Scientist: The surface our binder covers is a patch of helices and loops, mixing nonpolar and charged side chains, on a PEP-utilising enzyme mobile domain-containing protein from the Patescibacteria group. The binder is an 82-residue minibinder.

The target sequence is: MISGNQAKKLATAELKLTSAKLGNEYADLSQVTGSTASLGRAKGRVKVIYGPAGFKKMRKGDILVTGMTRPEMLPAIKLAAAIVTDEGGITSHAAIISRELGIPCIISTKIATKVLKDGDLVEVDANKGIVKKISK

The starting binder is: SFRRAVERLFRDALRRVRAEGPTTREAVNEEFAGSFEDVKREFMEIARRYRVDPEEARDLFLILFFRYPEDYWEEVKRRLRQ

Backbone model:
């Protein structure tokens, strides 16, 4: 038999778990996983790019993180040490262009643009489909 | 001319997908993407015949291959708005 006080404790705990799940789901993640599109490993600073205005912040050796790549991104893509996308399949622009250019690439992560921030130092292991944040 | 040869190449490649394949934008784009290596081979041969620098040709191909299906759907959408 559950008392009214015990029922209130259970309801409160469930609401806190639900709220934490919805509000801070990405804050504590130290890695992102996805599907390998092009093999290889790279380490570099993340640049999250949403559109043409973001191309200026790319420097050679940066990790390009975006929702999906588009043809006009080719100059930024050529600077990237690795590419990580939220969306895409094996015939996507990112998958094809990364293989053509020999750039390590992980696609279909769903959450990379939400977990990774500009300036994060990461290791992209496209051989395993994993992007890891590097402390320090 | 080089431009005319390239336009015919991409037009013909996209028409093959449209004539025998899927009816949605996503499905057309996926089927067209599957032709990448064949279209690349033909494009690079055209570029060689017109003496276009191979690296410039590759970069141009990578832009055009993914722009032609997008331009097709943008043209359809524009006509539907009229």
């Amino acid at each position: 038999m559950i008392s009214g006080n015990q029922a209130k404790k259970l309801a409160t705990a469930e609401l806190k778990l639900t709220s934490a799940k919805l509000g801070n789901e990405y804050a504590d993640l130290s890695q992102v996983t996805g599907s390998t599109a092009s093999l290889g490993r790279a380490k570099g600073r993340v640049k999250v790019i949403y559109g043409p205005a973001g191309f200026k912040k790319m420097r050679k050796g940066d990790i390009l993180v975006t929702g999906m790549t588009r043809p006009e991104m080719l100059p930024a893509i050529k600077l990237a040490a690795a590419i990580v996308t939220d969306e895409g399949g094996i015939t996507s622009h990112a998958a094809i262009i990364s293989r053509e250019l020999g750039i390590p690439c992980i696609i279909s992560t769903k959450i990379a643009t939400k977990v990774l921030k500009d300036g994060d130092l990461v290791e992209v292991d496209a051989n395993k489909g994993i992007v890891k944040k590097i402390s320090k | 001319s080089f431009r005319r040869a390239v336009e015919r190449l991409f037009r013909d490649a996209l028409r093959r997908v449209r004539a025998e394949g899927p009816t949605t934008r996503e499905a057309v784009n996926e089927e067209f993407a599957g032709s990448f290596e064949d279209v690349k081979r033909e494009f690079m041969e055209i570029a060689r015949r017109y003496r276009v620098d191979p690296e410039e040709a590759r970069d141009l191909f990578l832009i055009l291959f993914f722009r032609y299906p997008e331009d097709y759907w943008e043209e359809v959408k524009r006509r539907l708005r009229q």

Colleague: Every structure and binding outcome here comes from computation, not measurement. Each mutant is built on and compared with the working design, meaning the best so far.

Scientist: Take Arg67Thr. In the binder's third helix, Arg67 rests on the target's Pro71 and forms a salt bridge with its Glu72. Does the mutation make the binder less effective?

Colleague: No, it is predicted to be about equally effective. Threonine only grazes Pro71 and loses the bridge, which therefore seems dispensable. The working design stays as it is.

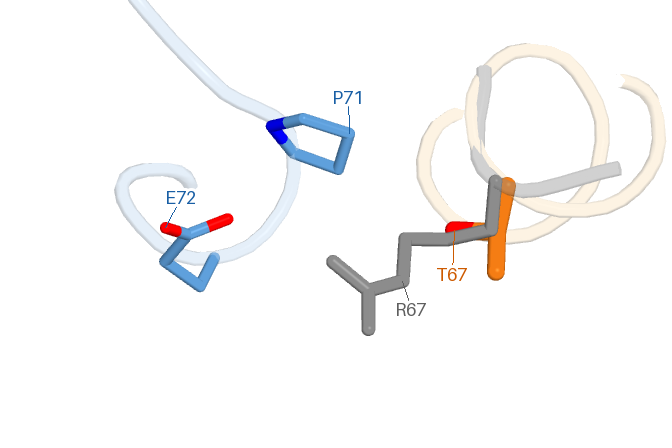
Arg67Thr near the target's Pro71 and Glu72, with the old side chain gray, the new one orange and target residues blue. Only one of the repeated predictions is pictured each time, with dashes for its possible hydrogen bonds; some don't hold up in repeat predictions, and the text doesn't count them.

Scientist: Leu62, in the same helix, packs against the target's Leu74, Ile97 and Glu100. How would you summarise Leu62Val?

Colleague: Reduced predicted binding, with no reliable placement on the target. Valine is shorter and branches next to the backbone, so it probably cannot fill the same space. We keep leucine.

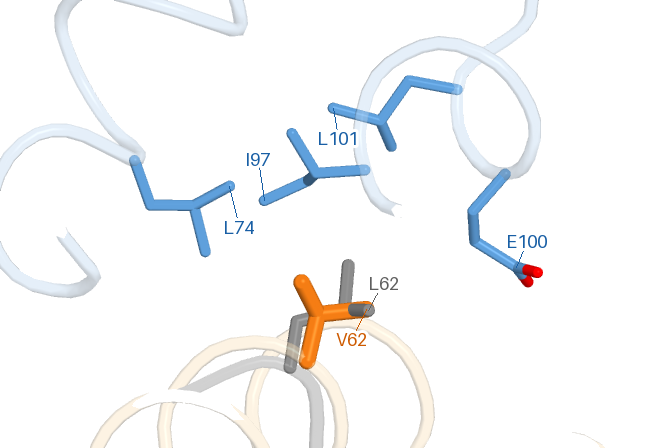
Leu62Val, laid onto the earlier design's pose, with the target's Leu74, Ile97, Glu100 and Leu101.

Scientist: Glu30, in the binder's second helix, just brushes the target's Thr91. With Glu30Val as the only difference, would binding remain the same?

Colleague: Yes, roughly, in the prediction. Valine makes no lasting contact, while the binder's Asp59 gains packing on the target's Lys78. Position 30 looks peripheral, and we leave it unchanged.

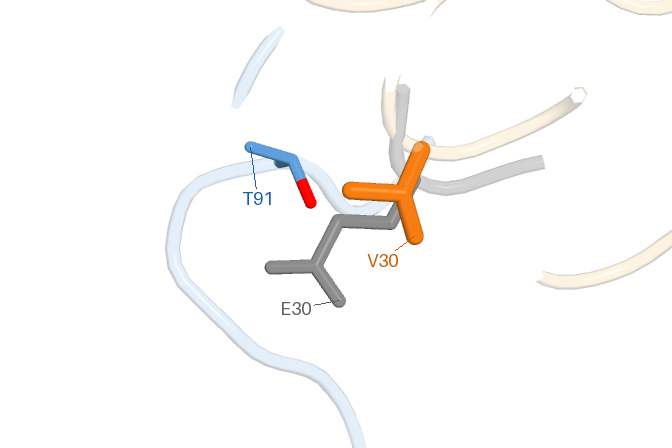
Glu30Val with the target's Thr91.

Scientist: The binder's Arg58, in the third helix, sits near the target's Lys78, another positive charge. Is Arg58Gln good or bad for binding?

Colleague: Neither, as modelled. Glutamine removes the like-charge pairing and hydrogen-bonds to the target's Glu100, but any repulsion may have been mild to begin with. Arginine stays.

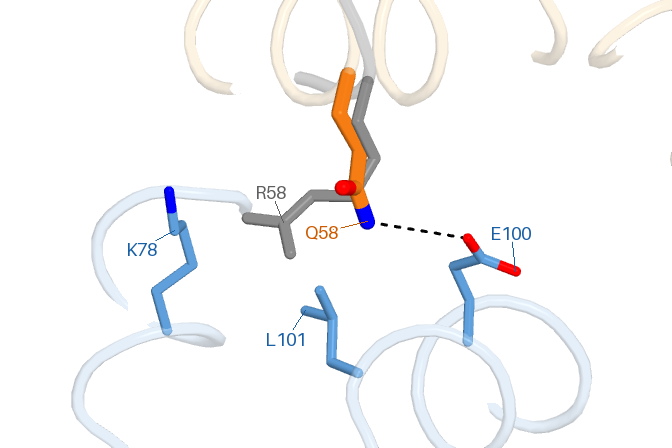
Arg58Gln with the target's Lys78, Glu100 and Leu101.

Scientist: Lys40, in the binder's second helix, lies against the target's Glu100 and forms a salt bridge with it. Does Lys40Phe weaken binding?

Colleague: Yes, predicted binding is weaker, and the complex becomes uncertain. An aromatic ring cannot replace lysine's flexible reach to that carboxylate, which may be the cause. We drop it.

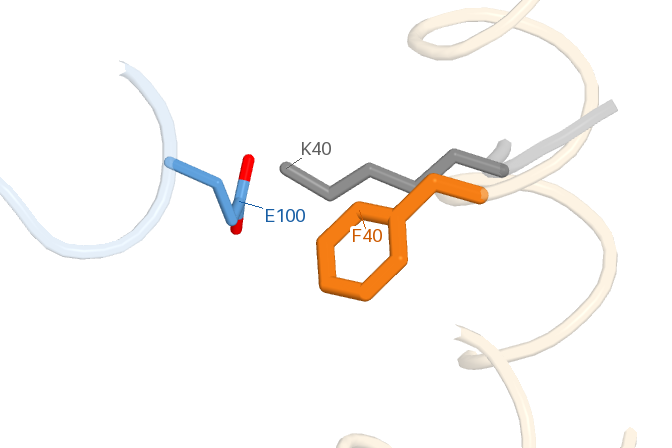
Lys40Phe with the target's Glu100.

Scientist: Next is Glu55Gly/Leu62Lys/Ile63Asn, all in the third helix. Glu55 skims the target's Lys78, Leu62 meets its Leu74, Ile97 and Glu100, and Ile63 also leans on Leu74. What is the consequence?

Colleague: Binding is expected to fall, and no convincing pose emerges. Polar side chains probably suit that largely nonpolar patch poorly, and glycine can loosen a helix, but the effects cannot be separated. None is kept.

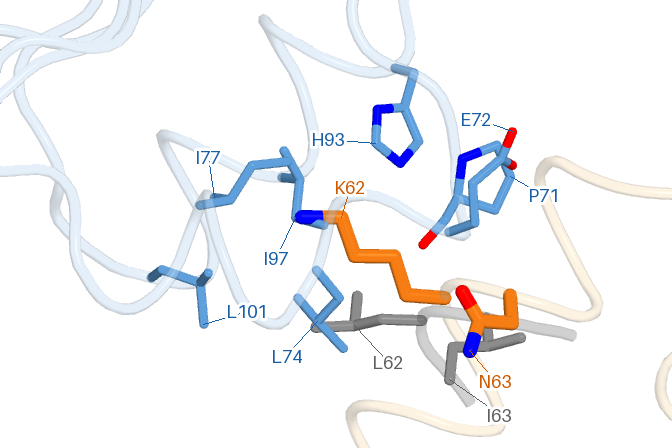
Leu62Lys and Ile63Asn, laid onto the earlier design's pose, with target residues including Leu74, Ile97 and Leu101.

Scientist: Leu62Ile puts an isomer of leucine against the target's Leu74, Ile97 and Glu100. Would binding stay the same?

Colleague: No, it is predicted to decrease, with the docking in doubt. Isoleucine matches leucine's size but branches early, like valine, so shape seems to matter as well as hydrophobicity. Leucine remains.

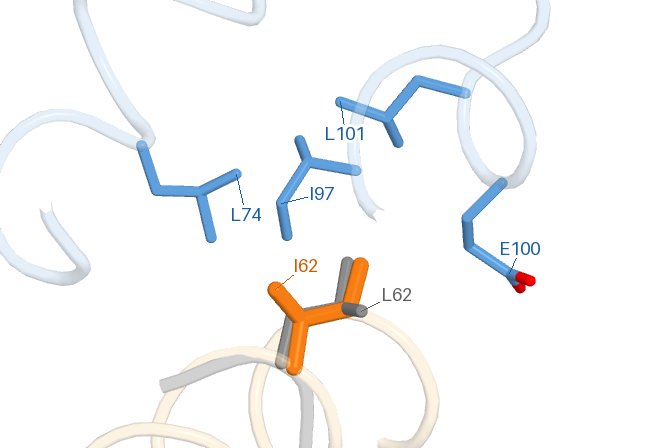
Leu62Ile with the target's Leu74, Ile97, Glu100 and Leu101.

Scientist: Consider Lys40Asn/Ile63Met/Glu70Val. Lys40 pairs with the target's Glu100 and Ile63 touches its Leu74. The binder's Glu70, in the third helix, forms a salt bridge with the target's Arg70. Good or bad?

Colleague: Bad, by the prediction, and the binder has no dependable position. Losing the charged partners of Glu100 and Arg70 could explain it, as could altered packing on Leu74. We discard the set.

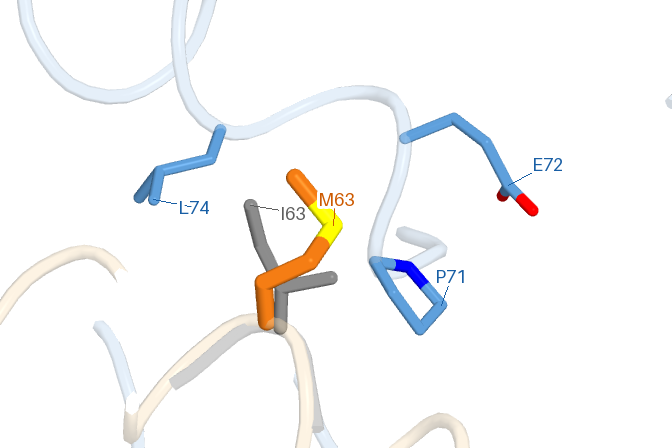
Ile63Met with the target's Pro71, Glu72 and Leu74.

Scientist: In Lys40Phe/Phe66Ile/Arg67Ala, the old Lys40 pairs with the target's Glu100, and Arg67 with its Glu72. Phe66, in the third helix, nestles against the target's Pro71, His93 and Ile96. Is this mutant less effective?

Colleague: Yes, in the prediction, and its placement is unresolved. Lys40Phe is already unfavorable alone, so this says little about the other mutations, although isoleucine lacks phenylalanine's broad face. The working design stands.

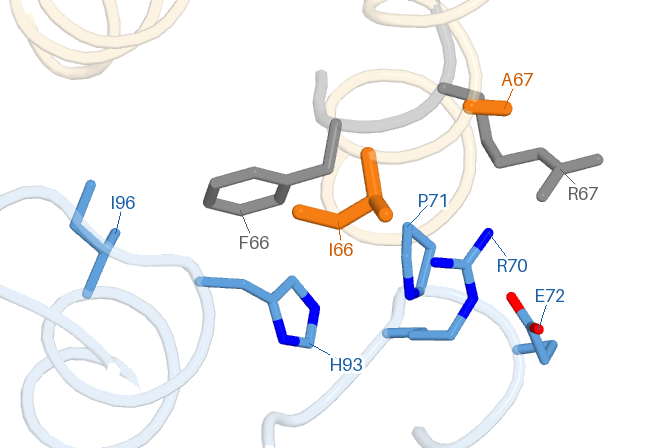
Phe66Ile and Arg67Ala, laid onto the earlier design's pose, with target residues including Pro71, Glu72, His93 and Ile96.

Scientist: Glu70Asp shortens the binder side chain that bridges to the target's Arg70. How does that turn out?

Colleague: Predicted binding is essentially unaltered. Aspartate keeps no steady hold on the target, while the binder's Arg58 picks up packing on the target's Leu101. That bridge appears optional, but we keep glutamate.

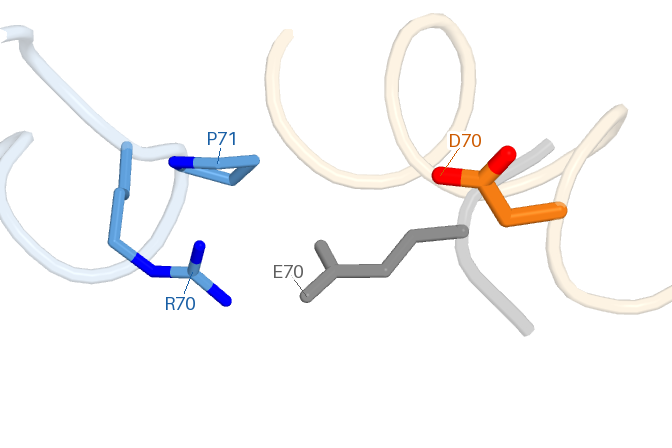
Glu70Asp with the target's Arg70 and Pro71.

Scientist: The binder's Glu55 only just reaches the target's Lys78. If Glu55Ile were the sole change, would binding hold?

Colleague: Yes, it is computed to stay about level. Isoleucine makes no consistent contact, and the binder's Arg58 again settles on the target's Leu101. There was probably little to lose at this edge. We don't adopt it.

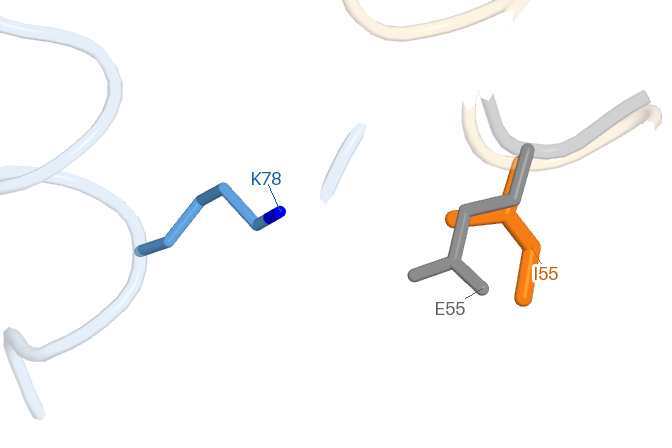
Glu55Ile with the target's Lys78.

Scientist: Now Phe36Val/Leu62Arg/Arg67Phe. Phe36, in the second helix, packs against the target's Ile96 and Glu100. Leu62 lies on its Leu74, Ile97 and Glu100, and Arg67 meets its Pro71 and Glu72. Helpful or harmful?

Colleague: Harmful to predicted binding, with no trustworthy arrangement of the pair. Valine likely leaves a gap, and arginine brings a bulky charge where leucine fitted, though no mutation is isolated here. We move on without them.

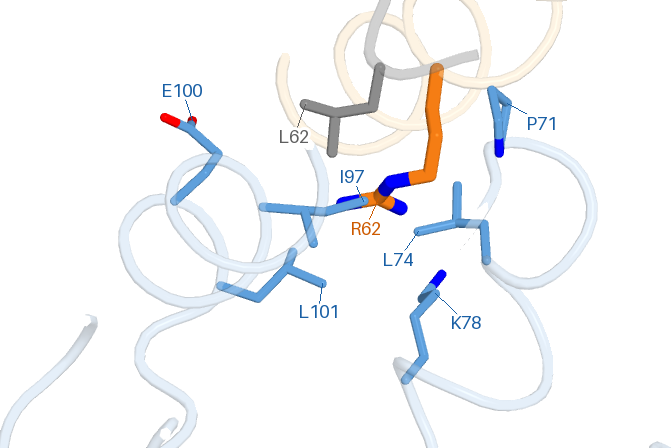
Leu62Arg, laid onto the earlier design's pose, with target residues including Leu74, Ile97, Glu100 and Leu101.

Scientist: Lys40Arg keeps a positive charge on the binder residue paired with the target's Glu100. Does it reduce binding?

Colleague: Yes, modelled binding drops and the pose is uncertain. Charge alone is evidently not enough. Arginine's broad, flat tip may fit poorly where lysine's slim chain lies, much as phenylalanine's ring might. Lysine stays.

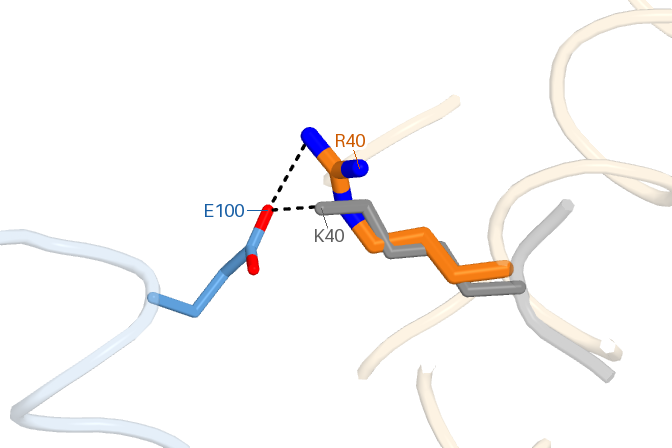
Lys40Arg with the target's Glu100.

Scientist: Asp59Gln/Phe66Leu/Glu70Tyr alters the third helix. Asp59 touches the target's Leu74 and bridges to its Lys78, Phe66 covers its Pro71, His93 and Ile96, and Glu70 pairs with its Arg70. What is the net effect?

Colleague: Lower predicted binding, without a well-defined complex. The mutant gives up acidic partners for Lys78 and Arg70 and loses the ring at 66. Any of these could contribute, and none is carried forward.

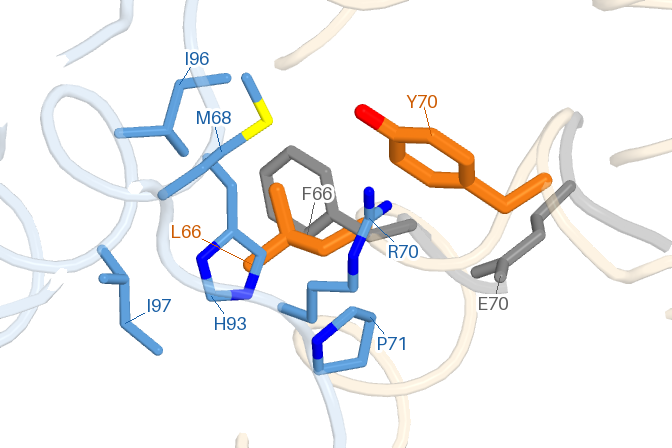
Phe66Leu and Glu70Tyr with target residues including Arg70, Pro71, His93 and Ile96.

Scientist: What about Glu30Leu/Arg58Tyr/Arg67Ala? Glu30 grazes the target's Thr91, Arg58 is near its Lys78, and Arg67 contacts its Pro71 and Glu72. Would binding be unchanged?

Colleague: No, it is expected to decline, and the binder is not placed with any certainty. Each position tolerates a different substitution alone, so the old contacts don't explain this. Tyrosine's bulk or the combination may be responsible. We set it aside.

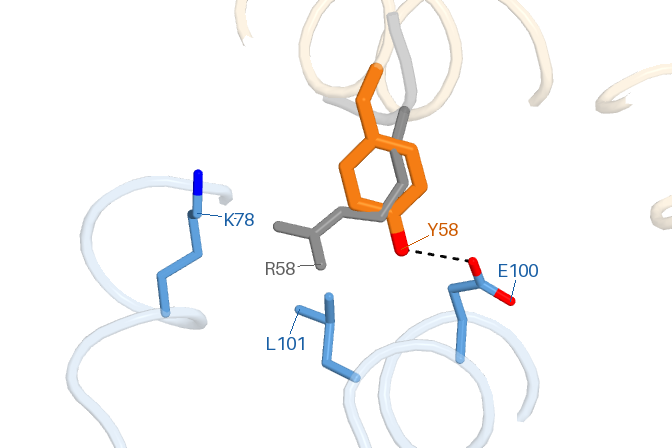
Arg58Tyr with the target's Lys78, Glu100 and Leu101.

Scientist: Pro69, in the binder's third helix, has no steady contact with the target. Is Pro69Gln good or bad?

Colleague: Good, with a large predicted gain, and it becomes the working design. Glutamine makes no lasting contact either. The binder's Arg58 gains packing on the target's Leu101, and Asp59 on Lys78, but both also appear in neutral mutants, so they hardly explain it. Proline lacks the backbone hydrogen a helix uses for bonding, so replacing it may help the stretch around Phe66 settle.

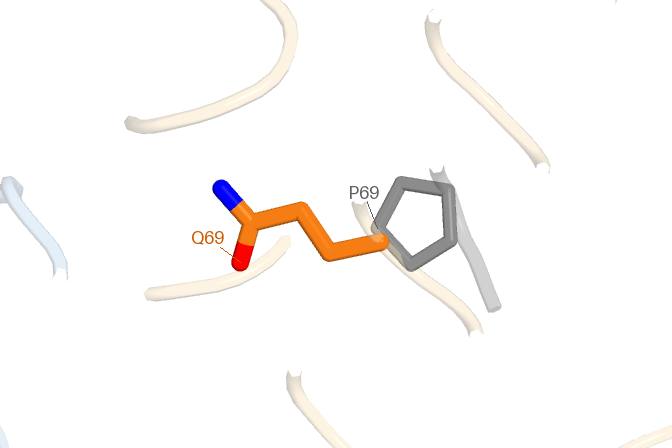
Pro69Gln, with no target residue close enough to be drawn.

Scientist: On that background comes Asn29Ala/Ser35Asn/Phe36Tyr, in the second helix. Asn29 packs on the target's Thr91, Ser35 has no regular contact, and Phe36 lies against the target's Ile96 and Glu100. Is this less effective?

Colleague: Yes, less effective as predicted. Alanine scarcely reaches Thr91, and Asn35 stays clear of the target. Tyrosine keeps Ile96 but trades packing on Glu100 for a hydrogen bond. Accommodating its hydroxyl may cost more than that bond returns, though this isn't isolated. We keep Pro69Gln alone.

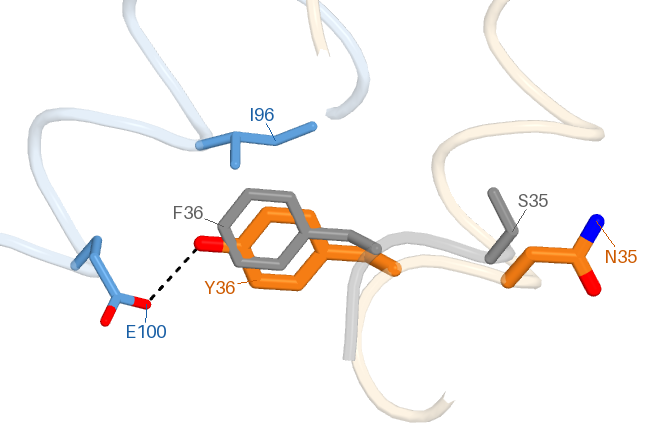
Phe36Tyr and Ser35Asn with the target's Ile96 and Glu100.

Scientist: Then there is Asn29Ala/Glu42Gln/Arg67Thr. Asn29 rests on the target's Thr91, Glu42 in the second helix has no steady contact, and Arg67 now only brushes the target's Pro71. How would you sum it up?

Colleague: Enhanced predicted binding, so this becomes the working design. Ala29 and Thr67 touch Thr91 and Pro71 only lightly, and Gln42 makes no stable contact. The binder's Glu70 regains its bridge to the target's Arg70 and packs on Pro71, though near the like-charged Glu72, while Leu62 loses contact with the target's Leu101. A small repositioning may underlie the gain, but no single mutation can take the credit.

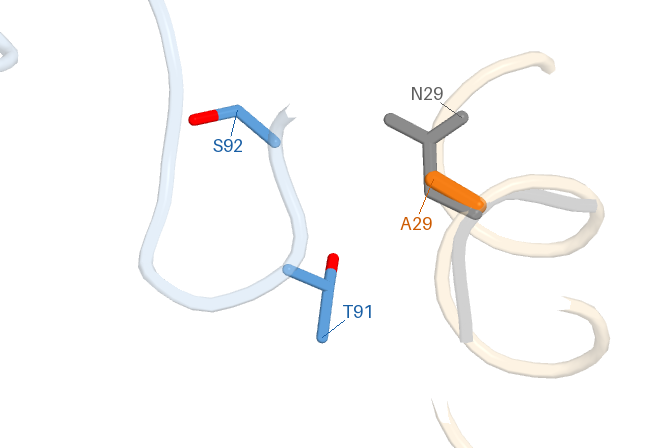
Asn29Ala with the target's Thr91 and Ser92.

Scientist: Which design is best overall?

Colleague: That last one, Asn29Ala/Glu42Gln/Arg67Thr/Pro69Gln. It is predicted to bind far better than the start, with a confidently modelled interface.

Its sequence is: SFRRAVERLFRDALRRVRAEGPTTREAVAEEFAGSFEDVKRQFMEIARRYRVDPEEARDLFLILFFTYQEDYWEEVKRRLRQ

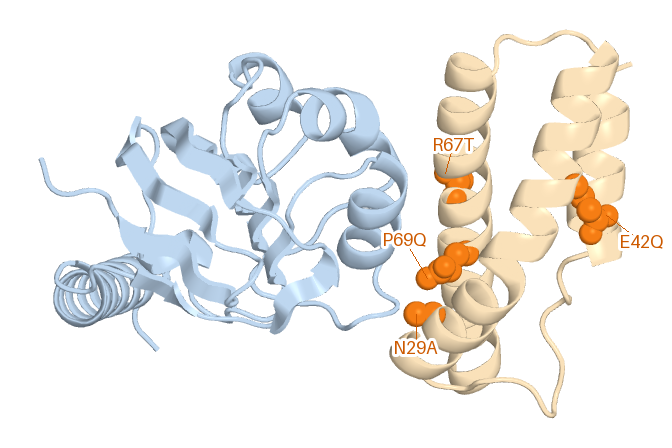
The whole final complex, with the target pale blue, the binder pale orange and side chains that differ from the start as orange spheres.

Scientist: So what does this target want from a binder?

Colleague: The predictions favor a closely fitted nonpolar center: leucine at 62 against the target's Ile97 and Glu100, isoleucine at 63 on Leu74, phenylalanine at 36 on Ile96 and Glu100, and phenylalanine at 66 on Pro71, His93 and Ile96. Around it, they favor lysine at 40 for Glu100 and retain aspartate at 59 for Lys78. The evidence is firmest for 40 and 62, since 36, 59, 63 and 66 change only in combinations.

Binder positions 30, 55, 58, 67 and 70 each tolerate a single substitution, and glutamine is strongly preferred to proline at 69, even without touching the target. The predictions argue against replacing Leu62 or Lys40, even with look-alikes such as isoleucine and arginine, and against changing several central contacts at once.